Mutations in a minibinder against a YbaK/EbsC family protein

The target is a YbaK/EbsC family protein from Companilactobacillus, or possibly one domain of it, with this sequence: MGDISEVNPYCTPVKNLLLFDKKREFYYLVLEPANVKLDFKKLAEQMNTSRSSLGFASDEQLASLLDTETGFVSPLILKSDLELKVLVNPDLLSELQLGFHAGSNTETAVINSWDLGLFLGKIGYYPILLKI

The starting design is a 74-residue minibinder: MKYTLEELMSLVEKVIYAIKRNAKNEPESEFLYEWGLEAIERFAKKNGFSPEEIEILKDYFIEEAKKYGIKIYQ

The two are predicted to dock like this:
Amino acid sequence: MGDISEVNPYCTPVKNLLLFDKKREFYYLVLEPANVKLDFKKLAEQMNTSRSSLGFASDEQLASLLDTETGFVSPLILKSDLELKVLVNPDLLSELQLGFHAGSNTETAVINSWDLGLFLGKIGYYPILLKI
Amino acid sequence: MKYTLEELMSLVEKVIYAIKRNAKNEPESEFLYEWGLEAIERFAKKNGFSPEEIEILKDYFIEEAKKYGIKIYQ
């Protein structure tokens, strides 16, 4: 029972993907609607990098960068001054209720898209809006 | 229709005021401006507002930004 929509059927579940570009040695945190598949080829084109250099961050990278585990990645645990870029699917910006896992599969943090932008800006992350 | 144009214009006012209160510098102000404008437009489209109404909202967003001295890079 890890499906946010089962806990709060009125929120939009957000998929949080930590990616690593091994050519540039740089991290991306991608936020998108849970029902959307990430198009790695399109992302690579927009970031002017190669598809083969992009992949999911390893469990070791998650622990090292975010001090967290797979399944608990979210923008809400970000600290300032991390070397990463946040990428946001702009389809999320139409939503008043975005759902994130809050440390268990039965707890959901819900915030509107505006408050997400305020939070990220406040801690120094200026997300790029990309439709991917 | 769940929302009126007047309600969205009021939301624009709240967003612009929040940018003024929260932005620490021009890069953050520019980010929040772009984020807010995109959010208003997409929210209006999702809720069935006409292209004319969306243009009114975008124009109002720009007017309110100018009122508070928020720098616009378009």
């Amino acid at each position: 029972m890890g499906d946010i929509s089962e806990v709060n059927p009125y929120c939009t579940p957000v998929k949080n993907l930590l990616l690593f570009d091994k050519k540039r040695e740089f991290y991306y945190l991608v936020l998108e609607p849970a029902n959307v598949k990430l198009d790695f080829k399109k992302l690579a084109e927009q970031m002017n990098t190669s598809r083969s250099s992009l992949g999911f961050a390893s469990d070791e990278q998650l622990a090292s960068l975010l001090d967290t585990e797979t399944g608990f990645v979210s923008p809400l645990i970000l600290k300032s001054d991390l070397e990463l870029k946040v990428l946001v699917n702009p389809d999320l910006l139409s939503e008043l209720q975005l759902g994130f896992h809050a440390g268990s599969n039965t707890e959901t943090a819900v915030i509107n898209s505006w408050d997400l932008g305020l939070f990220l800006g406040k801690i120094g992350y200026y997300p790029i809006l990309l439709k991917i | 229709m769940k929302y009126t144009l007047e309600e969205l214009m009021s939301l624009v006012e709240k967003v612009i005021y929040a940018i003024k209160r929260n932005a620490k510098n021009e890069p953050e102000s520019e980010f929040l401006y772009e984020w807010g404008l995109e959010a208003i437009e997409r929210f209006a489209k999702k809720n069935g507002f006409s292209p004319e109404e969306i243009e009114i909202l975008k124009d109002y967003f720009i007017e309110e930004a100018k009122k508070y001295g928020i720098k616009i890079y378009q």

The site centres on a target helix bearing W114, G117, L118 and G121. Beside it lie the largely hydrophobic V88, L93, Y126, P127 and L129, with a polar edge at D91, S94 and E95. The binder lays helix 2 across this surface, while helix 1 reaches the target's W114 and L118. All structures and binding effects described here are computed, not measured. Each mutant is built on the best design so far, called the baseline, and compared with it.

Consider A39I, in helix 2, where the binder's alanine touches only the target's L93. Relative to the starting design, predicted affinity is raised. Isoleucine keeps L93 and also reaches the target's S113 and W114, probably filling space that a methyl group leaves empty. A39I joins the baseline.

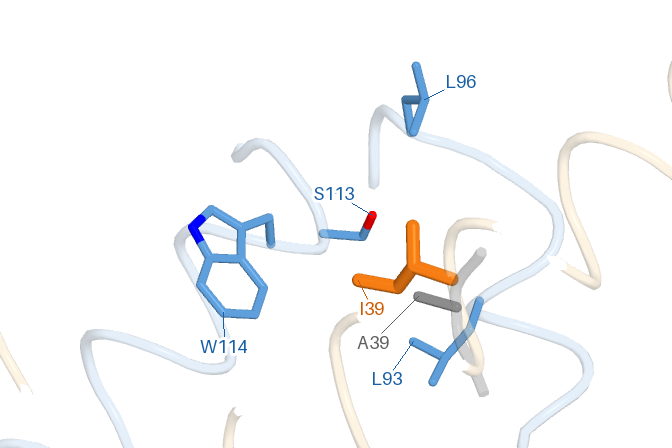
A39I is shown with the old side chain in gray, the new one in orange, and target residues L93, L96, S113 and W114 in blue. Throughout, dashed lines are the polar contacts of just the one model drawn; the description keeps to bonds found in a majority of the models.

The binder's E38, in helix 2, lies against the target's L93 and L129. With E38D, modelled binding weakens. Aspartate keeps L93 but loses L129, and the binder's R42 loses a hydrogen bond to the backbone of target P90. The charge is unchanged, so reach is the likely issue. E38 stays.

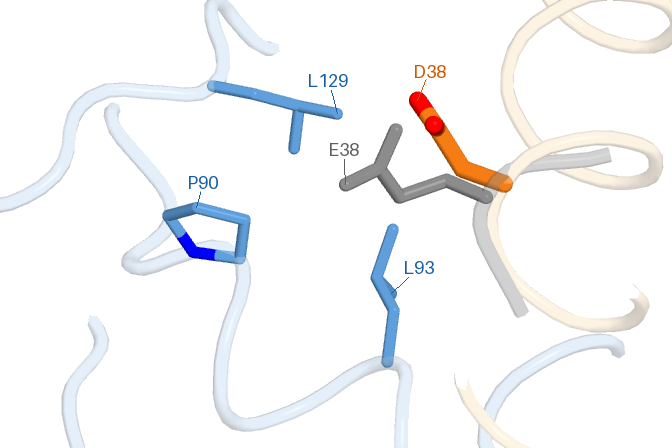
E38D is shown with target residues P90, L93 and L129.

K2A alters a binder loop residue that only grazes the target's Y10. With this mutation included, the binder is expected to track the baseline closely. Alanine makes no lasting contact, which suggests that the lysine contributes little. The mutation is not kept.

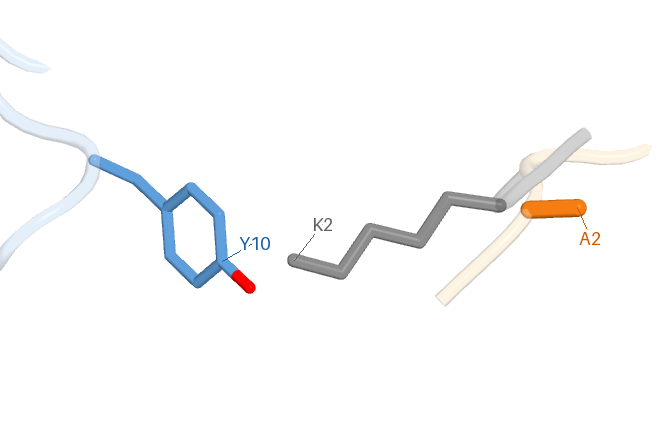
K2A is shown with target residue Y10.

E28T, G36R, E38H and F43Y come together in helix 2. In the baseline, E28 meets the target's G121 and Y126, G36 brushes W114, E38 meets L93 and L129, and F43 rests on L96. In the prediction, the set seems to hurt binding badly. The mutant cannot be placed reliably on the target and is dropped. Arginine may crowd W114 where glycine leaves room, but no single mutation can be blamed.

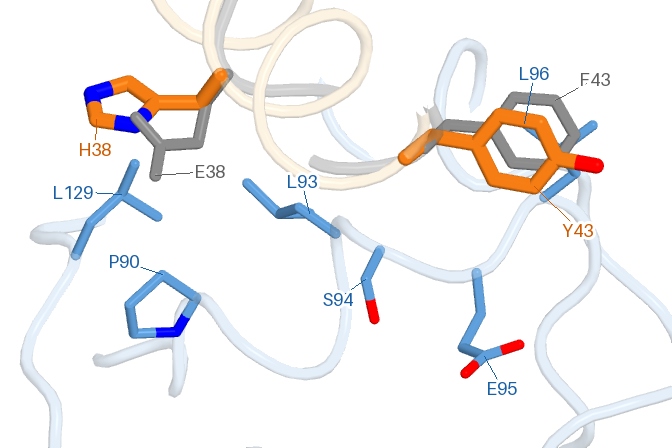
E38H and F43Y are shown with target residues including L93, L96 and L129.

I39L changes the binder side chain that meets the target's L93, S113 and W114. This mutant's affinity is estimated to be close to that of the baseline. Leucine touches the same residues, so hydrophobic bulk appears to matter more than branching. I39 stays.

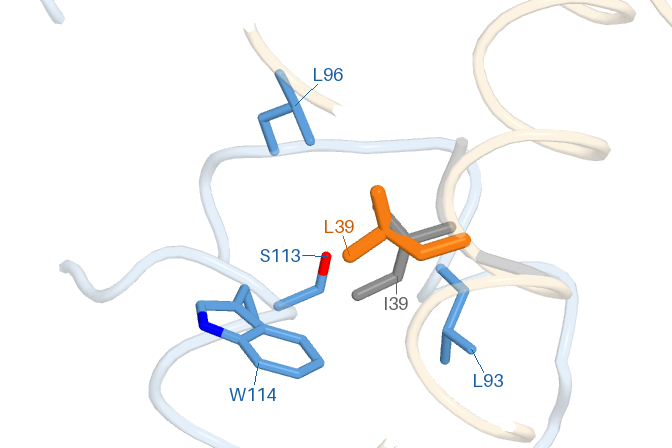
I39L is shown with target residues L93, L96, S113 and W114.

A18L replaces a helix 1 alanine that sits against the target's W114. Predicted affinity goes down sharply. Leucine still touches W114, while the binder's E28 loses the target's G121. The branched side chain may shift the helices, but the contacts do not explain so large a loss. The mutation is dropped.

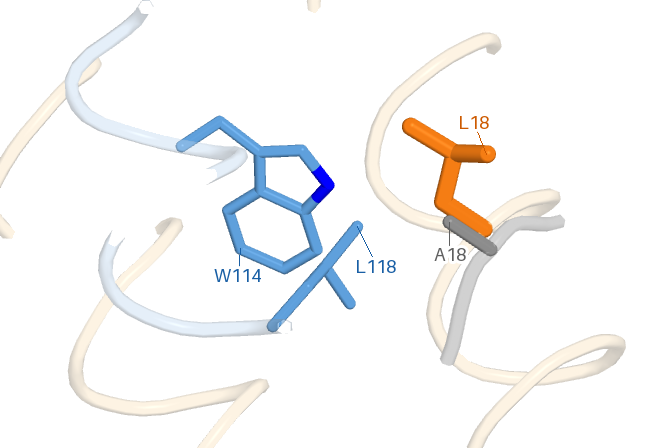
A18L is shown with target residues W114 and L118.

Consider K2E, A18M, P27K and L32M together. The binder's K2 grazes the target's Y10 and A18 touches W114, while in helix 2, P27 meets Y126 and L32 spans W114 and L118. Relative to the baseline, computed affinity is lowered. M18 and K27 keep their partners, E2 has none, M32 retains only L118, and the binder's E28 again loses G121. Thinner packing may be responsible, though the mutations cannot be separated. None is kept.

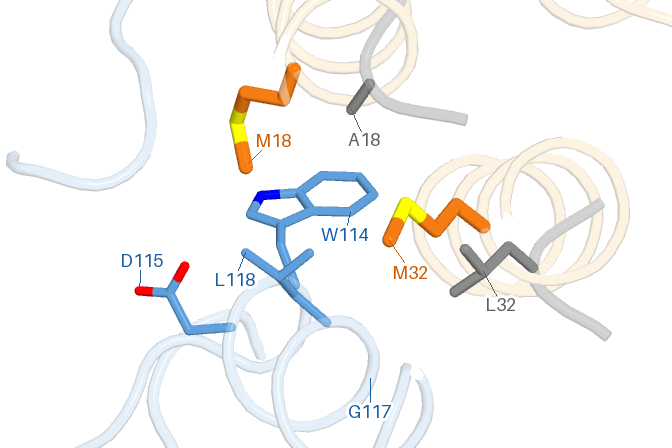
L32M and A18M are shown with target residues W114, D115, G117 and L118.

The binder's R42, in helix 2, forms a salt bridge with the target's D91, hydrogen bonds to the backbone of P90, and lies along P90, L93 and S94. With R42F, modelled binding weakens greatly. No dependable bound arrangement emerges, perhaps because a rigid aromatic ring fits this polar edge poorly. The baseline is unchanged.

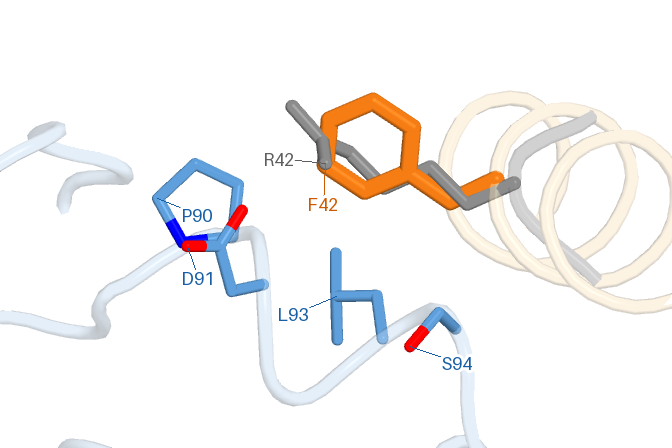
R42F is shown with target residues P90, D91, L93 and S94.

V15Y replaces a helix 1 valine that touches the target's W114. With it included, the binder is expected to outbind the baseline. Tyrosine reaches both W114 and L118, and the binder's K24 gains a hydrogen bond to the backbone of target K122, although the binder's A18, I19 and N22 lose their contacts. The broad ring plausibly covers this hydrophobic patch better. V15Y is carried forward.

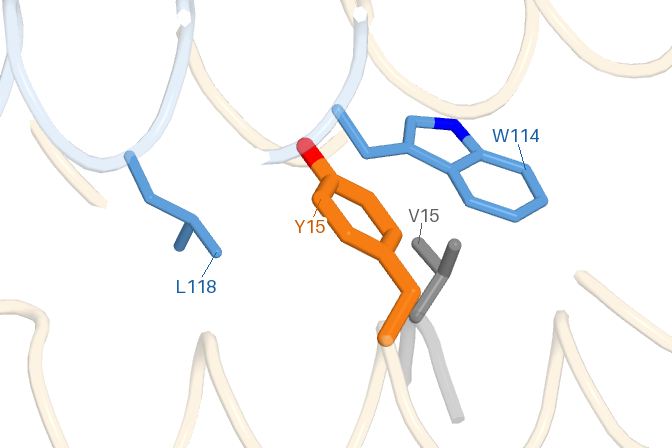
V15Y is shown with target residues W114 and L118.

F43K replaces a helix 2 ring that now lies against the target's S94, E95 and L96. In the prediction, it seems to help binding. Lysine only brushes L96, while the binder's A18 and I19 regain target W114 and Y15 loses L118. A positive charge may suit the region near E95, but no salt bridge appears, and the contacts leave the gain unexplained. F43K joins the baseline.

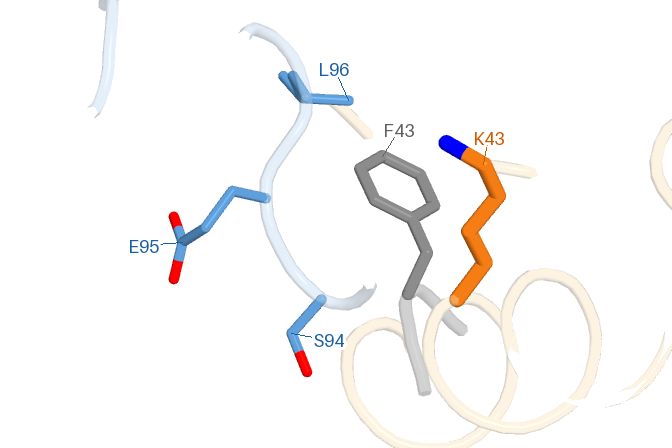
F43K is shown with target residues S94, E95 and L96.

E38D returns on this baseline, where the glutamate touches the target's P90, L93 and L129. The mutant's affinity is estimated to be far lower than the baseline's. Aspartate holds only L129. In neither background does it span both leucines, which again points to length. E38 stays.

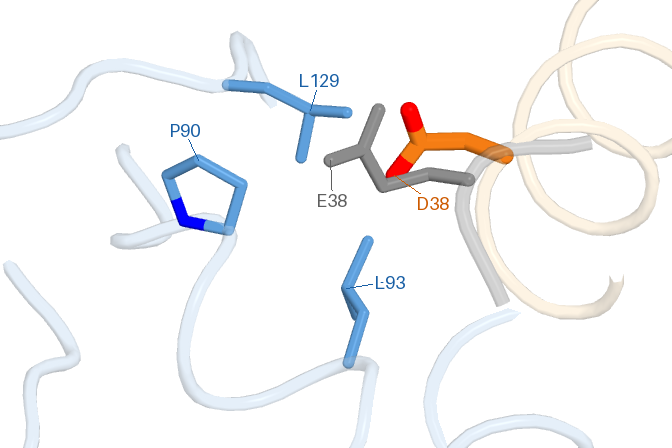
E38D is shown beside target residues P90, L93 and L129.

A18E puts an acid in place of the binder alanine resting on the target's W114. Predicted affinity stays about the same. Glutamate hydrogen bonds to W114, a gain perhaps offset by the cost of taking its charge partly out of water. The baseline is unchanged.

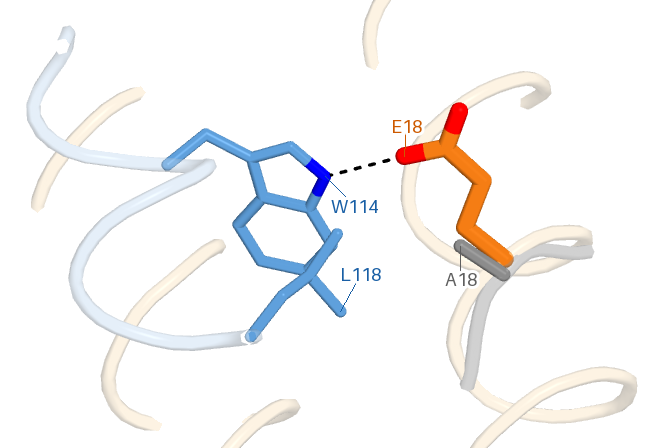
A18E is shown with target residues W114 and L118.

Consider F31S, W35I, R42Y and K46S, all in helix 2. F31 covers the target's G117, G121, Y126 and P127. W35 sits among target residues including V88, L93, W114 and L129, and hydrogen bonds to the backbone of S113. R42 and K46 pair with the target's D91 and E95. Computed affinity is greatly lowered, with no trustworthy placement of the binder. Losing the central aromatic rings is a likely cause, though it is not tested alone. The set is dropped.

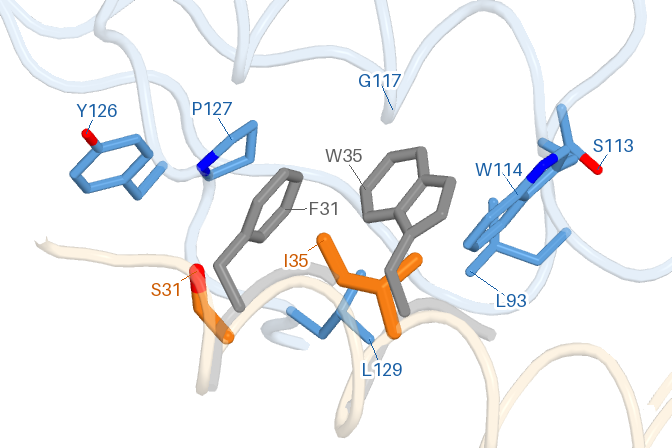
W35I and F31S are laid onto the earlier design's pose, with target residues including L93, W114, G117 and Y126.

R42A trims the binder arginine that bonds to the target's P90, D91 and S94. With it, modelled binding holds steady. Alanine touches only S94, so the arginine's polar bonds seem to bring little net benefit, and the R42F result more likely reflects the added ring. The baseline is unchanged.

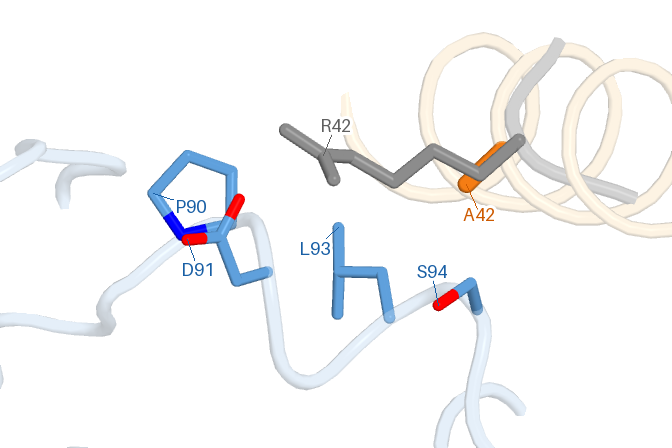
R42A is shown with target residues P90, D91, L93 and S94.

K24I, F31G, R42K and K46E come together. The binder's loop residue K24 has no steady partner here, F31 covers the target's G117, G121, Y126 and P127, and R42 and K46 pair with D91 and E95. In the prediction, the set seems to hurt binding severely, and the bound arrangement is uncertain. Glycine removes a ring and may loosen the helix, while E46 may repel the target's E95, but neither effect is isolated. None is kept.

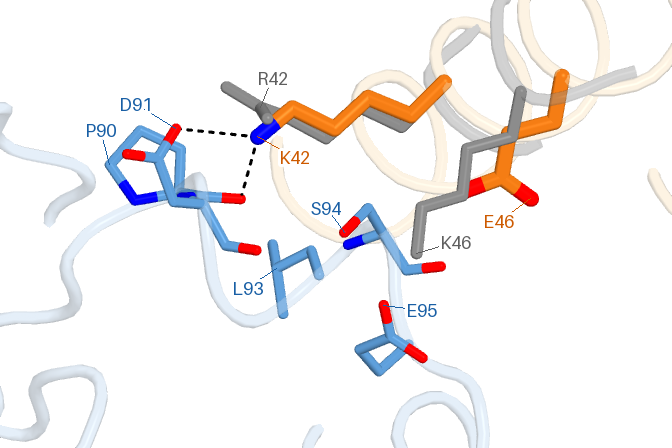
R42K and K46E are shown with target residues including D91, S94 and E95.

A18E, P27E, R42A and N47S are combined. The binder's A18 touches the target's W114, P27 meets Y126, R42 bonds to P90, D91 and S94, and N47, in helix 2, has no steady partner. This mutant's affinity is estimated to be higher than the baseline's. E18 rests on and hydrogen bonds to W114, despite the like charge of target D115 nearby. E27 keeps Y126, A42 touches L93 and S94, and S47 stays free. Since A18E and R42A each change little alone, the gain may come from the other mutations or from the combination. All are kept.

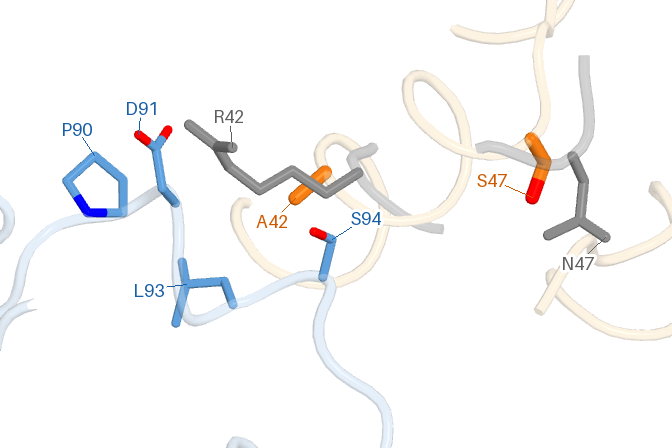
R42A and N47S are shown with target residues P90, D91, L93 and S94.

That mutant is the best design overall, and is predicted to bind far better than the start. It carries V15Y, A18E, P27E, A39I, R42A, F43K and N47S: MKYTLEELMSLVEKYIYEIKRNAKNEEESEFLYEWGLEIIEAKAKKSGFSPEEIEILKDYFIEEAKKYGIKIYQ

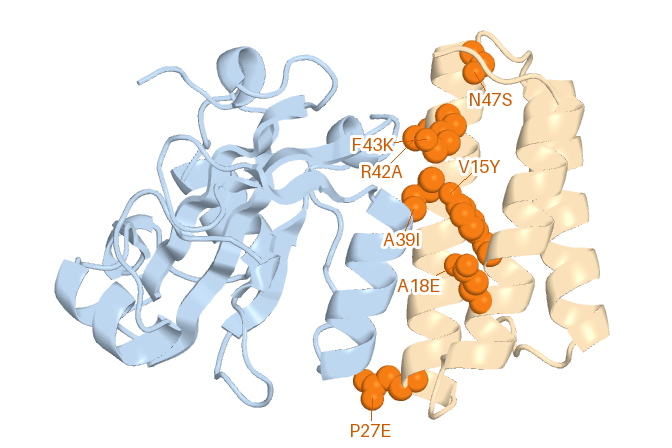
The final complex is shown with the target in pale blue, the binder in pale orange, and side chains that differ from the start as orange spheres.

The predictions favor a binder whose helix 2 sets F31 over the target's G117 and G121, seats W35 among V88, L93, W114 and L129, and pairs K46 with E95. Support for these comes from contacts and combined mutations only. Single mutations favor isoleucine or leucine at binder position 39 and tyrosine at 15, both against the target's W114, along with glutamate over aspartate at 38 and lysine over phenylalanine at 43. Position 42 accepts arginine or alanine, and 18 accepts alanine or glutamate. The predictions argue against leucine at 18, phenylalanine at 42, shortening E38, and combinations that strip the aromatic rings from 31 and 35.